Interviewer: The target is an FeS cluster biogenesis domain-containing protein from Bacillaceae: MNIHITEQAASKLADRLEEGKHLKLYYDTEGCGCGVNGIPVLWITDQMSPDDIEIQTNAMPVVVEKSQMVFYADQLTIDASGSNYYRLSSPGEILNGRMNIINHS

The starting binder is a nanobody, numbered sequentially along its chain: DVQLVESGGGLVQAGGSLRLSCAASGFTFSDFRMYWGRQAPGKGREWVSGIYYDGSITAYASSVKGRFTISRDNAKNTLYLQMNNLKPEDTALYYCARPESVSSPGSFGYWGQGTQVTVSS

Folding the sequences together gives this model.
């Protein structure tokens, strides 16, 4: 899995990340109420689970649960989406055009 | 044409086990992540489990983790779901699913007709 973070997104994310916190990409299968599909969200969290792995990127590292990799393409881009949101995409598809970022502990 | 054909469903008592199979044809099975979903009467469709194209990574809904095991045999173009310690709430039509494309693994583009699993108390 490769994650590219655009310069605009990296700047915004850097302003949100405090010491001791991790940026985590999380696939939320319960939060959308949409049936079989989940929705990707970003977490700022101080906790790592045993299934979490750290993906090195062109900017800050991104934590992902290894088992959730079944929901993502091998190539991902995180971009800014307006002032309050982000965009997660793969080649040929937008996975979430208005991705929330949430403090989660 | 893409075809997914599920089998192995049936009536089983609570605490019992079943093994579901999904025969895939019309595409290169080993290129795709595969999923199991289910639909209980009067409820929407629910994701159950997913597996990486080489079988190296598996994922489960919290309601089935520790009881169900997904696997695949790419040489036989077959996806499996081993269901142990079945509960009445597992009663549903079970179907396998493939993403719309190799680059869109989070979408469920194609589904089989399903196989009925009924768990009696």

How does it sit?

Designer: It has no reliable placement on the target. Every structure and outcome here is computed, and none is measured.

Interviewer: What comes of I57L/S104H/F108G, in CDR2 and CDR3?

Designer: It ranks worse than the start. Neither design docks convincingly, so contacts offer no explanation.

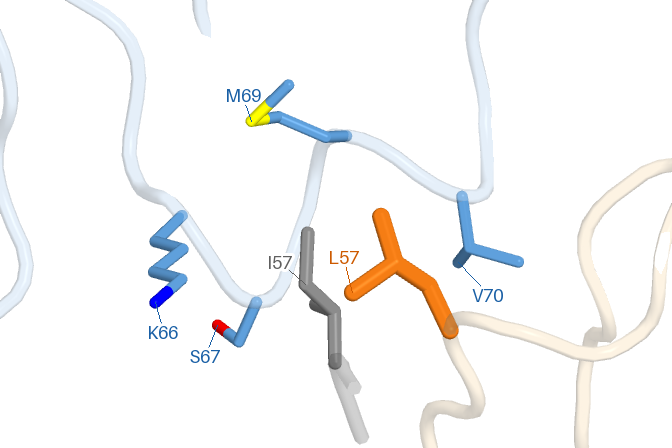
Binder swap I57L, old side chain gray and new orange, with target K66, S67, M69 and V70 in blue. Here and below, any dashes link polar atoms that lie close in one sampled model; the text counts only contacts that most of the models share.

Interviewer: And R33L/Y53N/P105L, one swap in each CDR?

Designer: The calculation disfavors it, and the placement stays uncertain.

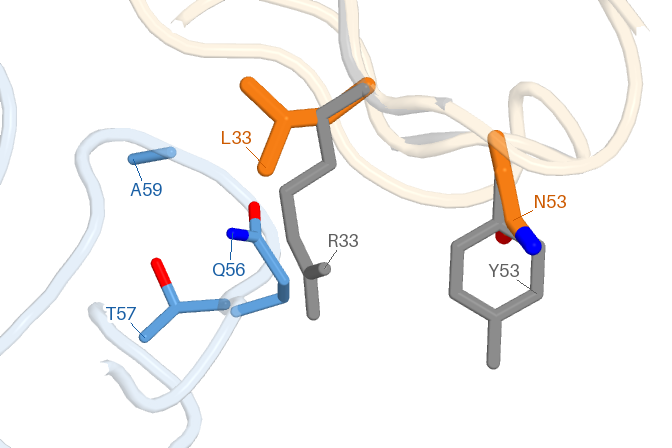
R33L/Y53N with target Q56, T57 and A59, the old binder overlaid on the new pose.

Interviewer: T58K/S103R/S104Y enlarges three small polar residues in CDR2 and CDR3.

Designer: That is less likely to bind, by the model, and no clear pose emerges.

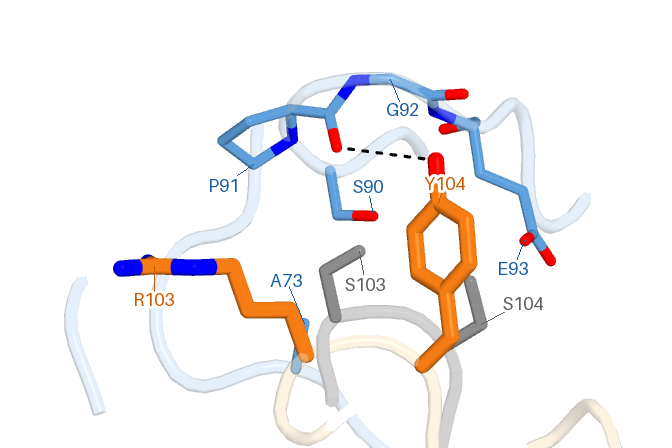
S103R/S104Y with target A73, S90, P91 and E93.

Interviewer: What about I57M/S104F/F108Y, in the same loops?

Designer: It ranks lower, still without a settled site.

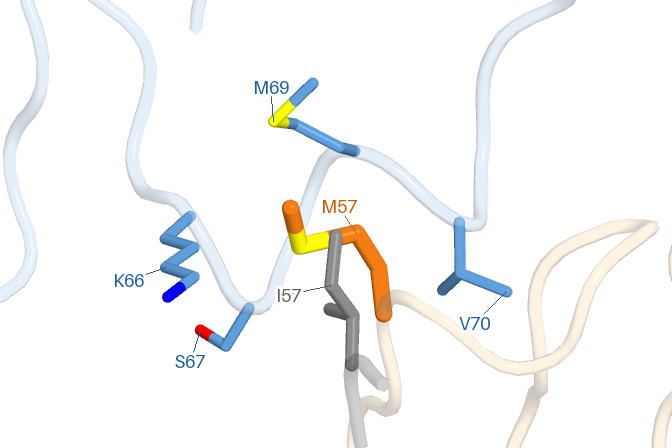
I57M with target K66, S67, M69 and V70.

Interviewer: And R33S/Y35W/S104K, in CDR1 and CDR3?

Designer: This step is predicted to impair binding, with no dependable interface to show why.

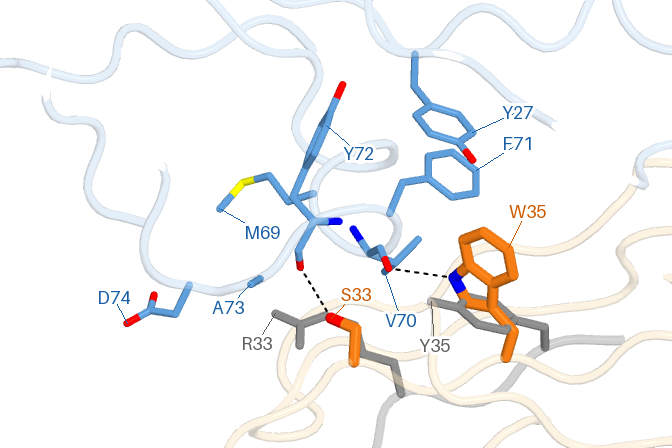
R33S/Y35W with target Y27 and M69 through D74.

Interviewer: Y52F/S103K/F108L removes a CDR2 hydroxyl and alters CDR3.

Designer: It ranks about level and remains unplaced. The start is still the working design.

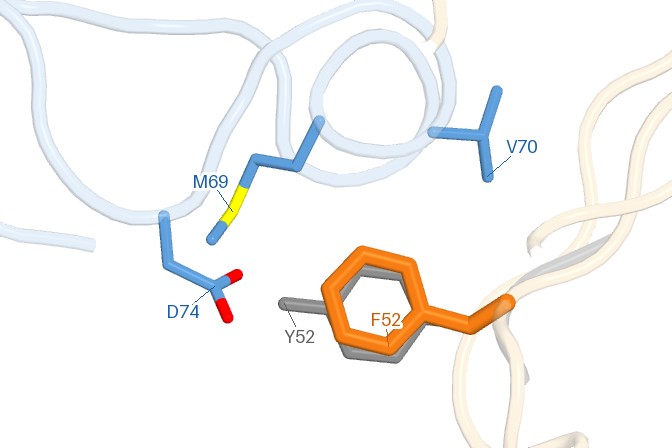
Y52F with target M69, V70 and D74.

Interviewer: What about R33N/Y52K/S103R, across all three CDRs?

Designer: It ranks better and becomes the working design, with a defined pose. Binder N33 hydrogen-bonds to the target's V70 backbone. Binder K52 lies against V70, bonds to the Y72 backbone and forms a salt bridge with D74. Binder R103 rests on target P91 and makes a backbone hydrogen bond to S90. Lysine plausibly suits its site because its stem covers valine while its charged tip reaches aspartate, but no swap is isolated.

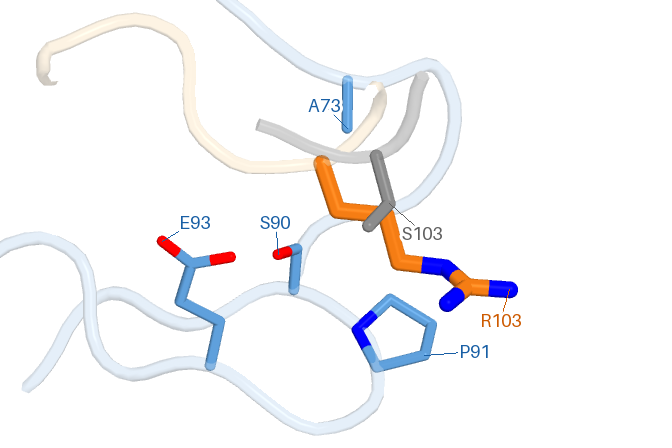
S103R with target A73, S90, P91 and E93.

Interviewer: Next is Y53N/V102I/F108V. Binder Y53 and V102 graze target D74 and A73, respectively, and F108 leans on V36.

Designer: The ranking hardly moves, so the swaps are dropped. Binder N53 loses touch, I102 still grazes A73, and V108 keeps V36 while its backbone bonds to target N37. Neither aromatic ring seems essential in this pose.

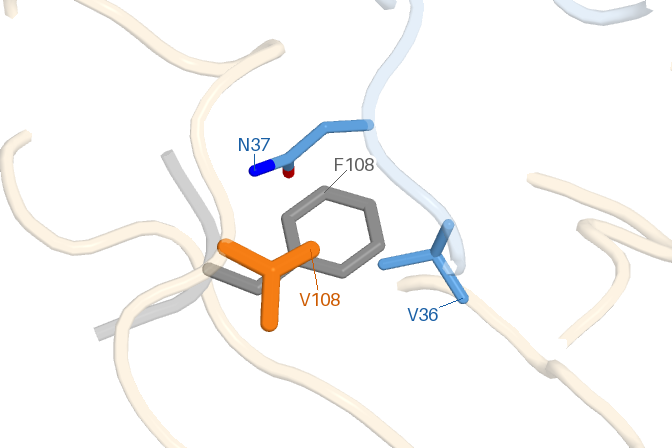
F108V with target V36 and N37.

Interviewer: And G55S/P99L/S101K? Binder G55 in CDR2 and P99 in CDR3 make no lasting contact, while S101 hydrogen-bonds to target E93.

Designer: The calculation favors it, and it is carried forward. The pose shifts. Binder L99 meets target V36 and N37, K101 lies against E93 and pairs backbones with I94, and S55 stays free. Binder Y35 gains target V36 and V70, R103 trades S90 and P91 for the F71 backbone, and I57 leaves S67. Added nonpolar contact and backbone pairing may explain the gain.

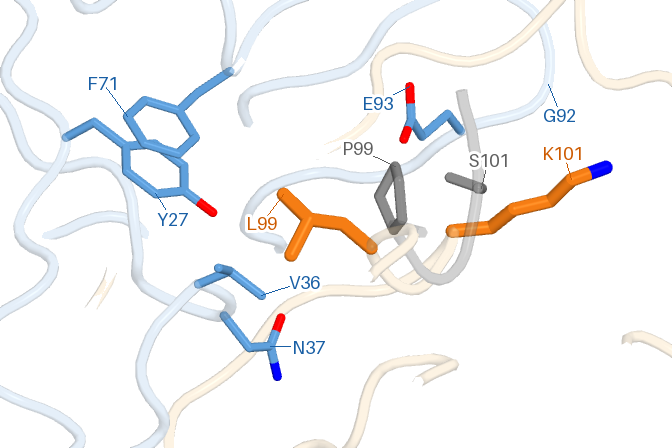
P99L/S101K with target V36, N37 and E93, the old binder overlaid on the new pose.

Interviewer: Now K52L/L99N/S104Y. Binder K52 holds target V70, Y72 and D74, L99 covers V36 and N37, and S104 brushes I39.

Designer: It ranks far worse, and the defined pose disappears. Leucine cannot supply lysine's salt bridge, and asparagine is a poor partner for valine, so either loss could contribute.

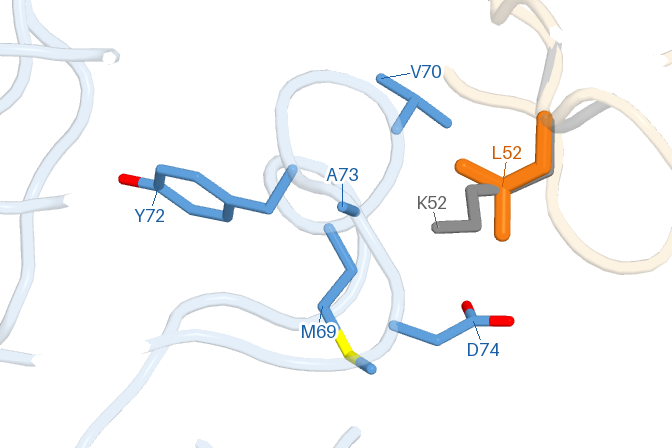
K52L with target V70, Y72 and D74, the variant overlaid on the earlier pose.

Interviewer: What of L99N/K101R/S104Y? Binder L99 and S104 start from those same contacts, and K101 from target E93 and I94.

Designer: Binding is less likely, by the model. Binder N99 only skims target E93, R101 keeps just the I94 pairing, and Y104 finds no steady partner. The bonds from binder R103 to F71 and S107 to N37 also go. Losing leucine's fit against V36 may loosen the loop.

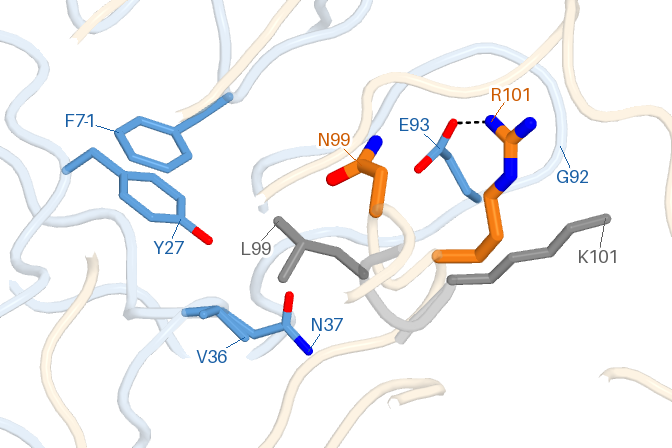
L99N/K101R with target V36, N37, F71 and E93.

Interviewer: Then N33K/K101S/R103S. Binder N33 bonds to the target's V70 and Y72 backbones, and K101 meets E93 and I94. Binder R103 bonds to the F71 and I94 backbones, salt-bridges E93 and rests on L95.

Designer: This is strongly disfavored, leaving no trustworthy pose. Serine probably cannot span arginine's partners, and lysine may fit poorly where a compact amide meets the backbone.

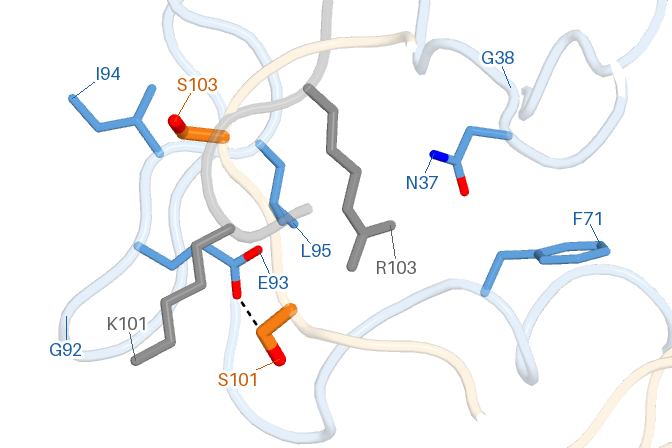
K101S/R103S with target F71, E93, I94 and L95.

Interviewer: And K101S/R103V/S107G? Binder K101 and R103 start as before, and S107 bonds through its backbone to target N37.

Designer: It ranks lower. Binder G107 keeps that bond and S101 bonds to the I94 backbone, but V103 merely brushes I94 and L95. Binder I57 regains target S67 while Y35 loses V36. The missing arginine network is the likeliest cost.

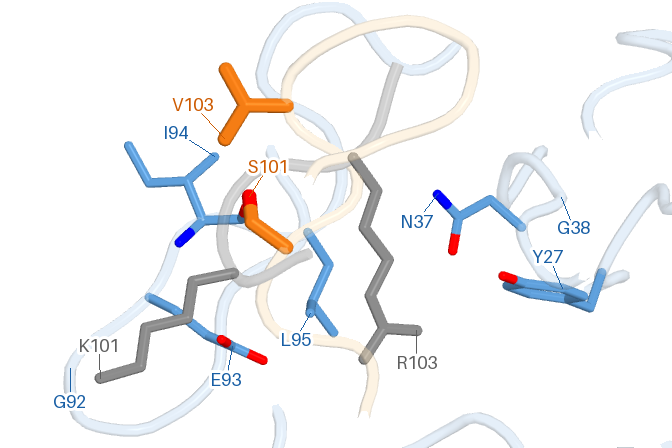
K101S/R103V with target E93, I94 and L95.

Interviewer: How about Y35F/R103T/G106S? Binder Y35 touches target V36, V70 and F71 and bonds to the V70 backbone. R103 has the same partners, and G106 has none.

Designer: The prediction is impaired binding. In a shifted pose, binder F35 retains only its packing with V70 and F71, T103 skims L95, and S106 stays free. Binder I57 gains target K66 and S67, but K52 loses its Y72 bond, L99 loses N37, and K101 loses its I94 pairing. Removing either the hydroxyl or the arginine could be responsible.

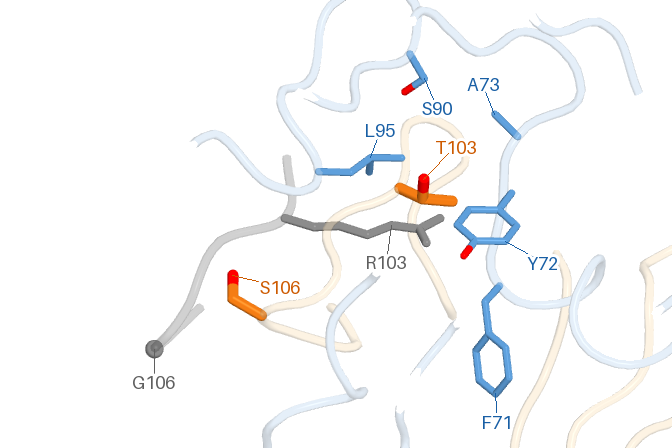
R103T/G106S with target F71, Y72 and L95, the old binder overlaid on the new pose.

Interviewer: Next, K52Q/T58K/G106D. Binder K52 engages target V70, Y72 and D74, T58 grazes V70, and G106 is free.

Designer: It ranks far lower and has no stable placement. Neutral glutamine cannot form the D74 salt bridge. Both variants that replace K52 lose the pose, suggesting that its charge matters, though each carries other swaps.

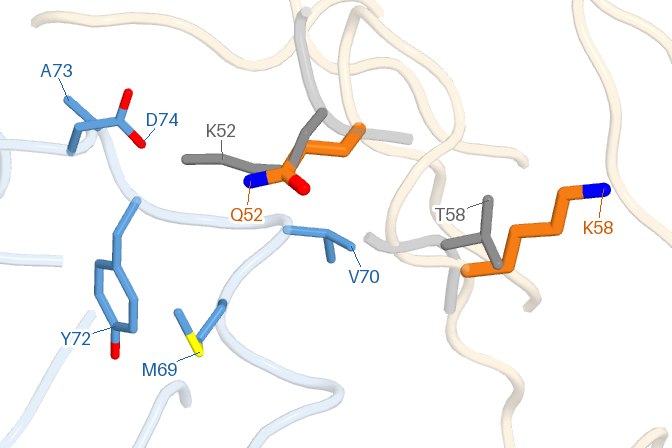
K52Q/T58K with target V70, Y72 and D74.

Interviewer: And E100P/S107N/F108P, all in CDR3? Binder E100 lightly touches target E93, S107 has its backbone bond to N37, and F108 now only brushes N37.

Designer: This step is predicted to improve binding and gives the new working design. Both prolines make only glancing contacts, and N107 keeps the backbone bond. Elsewhere, binder W47 gains target T29, I57 gains S67, and R103 bonds to Y27, while P105 leaves I39. Prolines may stiffen the loop, and removing a negative charge near E93 may ease repulsion.

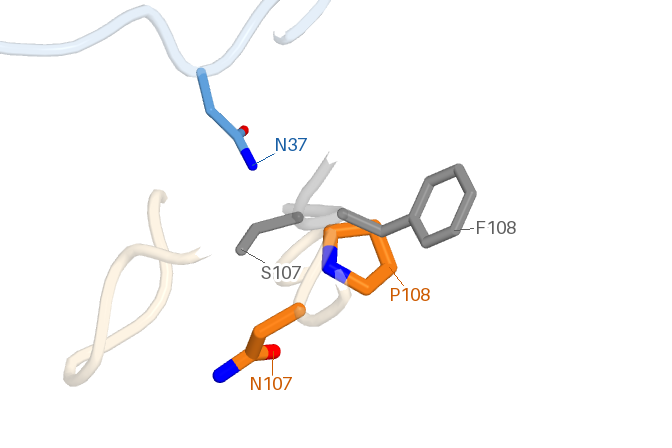
S107N/F108P with target N37.

Interviewer: What about Y53N/A59Q/K101R? Binder Y53 now hydrogen-bonds to target D74, A59 in CDR2 sits against S67 and V70, and K101 pairs with I94.

Designer: It is much less likely to bind, by the model. Binder N53 loses D74, although Q59 keeps its packing and adds a bond to the target's Q68 backbone, R101 keeps its pairing, and V102 gains I94. Y53N was tolerated in an earlier combination, before that D74 bond formed. Its loss may matter now, but the contacts don't fully explain so large a drop.

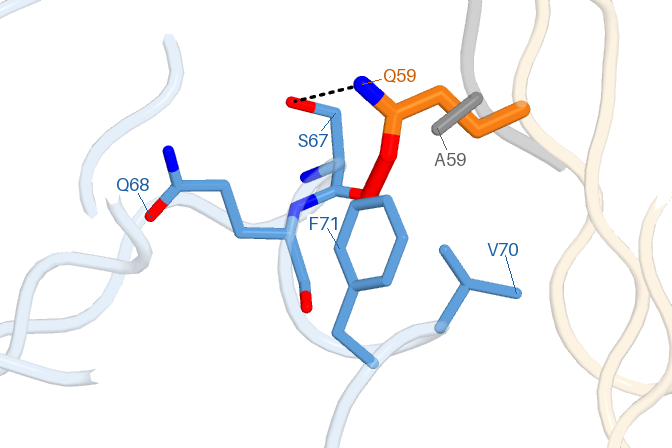
A59Q with target S67, Q68, V70 and F71.

Interviewer: Which design ranks best overall?

Designer: The one combining R33N/Y52K/S103R, G55S/P99L/S101K and E100P/S107N/F108P. It ranks far better than the start, with a moderately confident predicted interface.

Its sequence is: DVQLVESGGGLVQAGGSLRLSCAASGFTFSDFNMYWGRQAPGKGREWVSGIKYDSSITAYASSVKGRFTISRDNAKNTLYLQMNNLKPEDTALYYCARLPKVRSPGNPGYWGQGTQVTVSS

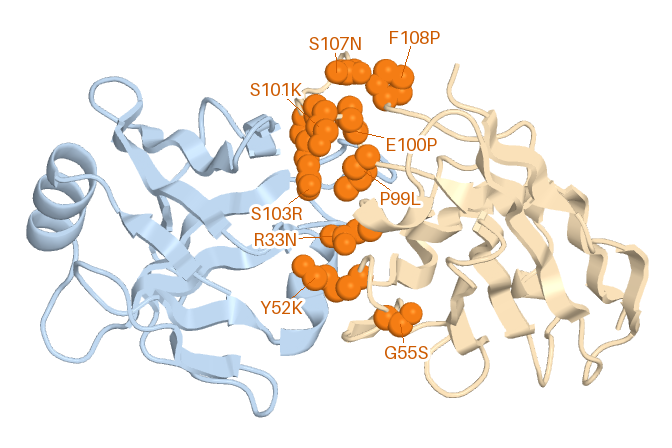
The final complex, target pale blue and binder pale orange, with side chains changed from the start as orange spheres.

Interviewer: What does this target want from a binder?

Designer: The predictions favor hydrogen-bond donors facing the target's backbone from V70 to Y72, and positive charges at its D74 and E93. On the binder, that means a compact amide at N33, a hydroxyl-bearing ring at Y35, and long basic side chains at K52 and R103, with Y53 also bonding to D74.

Around these, they favor nonpolar packing: binder I57 and A59 against the target helix at S67 and V70, framework W47 against T29, V36 and F71, and L99 beside N37. Binder K101 and N107 contribute through their backbones, perhaps helped by prolines at 100 and 108.

They disfavor combinations that remove the charge at binder 52 or 103, put asparagine at 99, or strip the hydroxyl from Y35. Because every step changes several residues, each single-position preference remains an inference.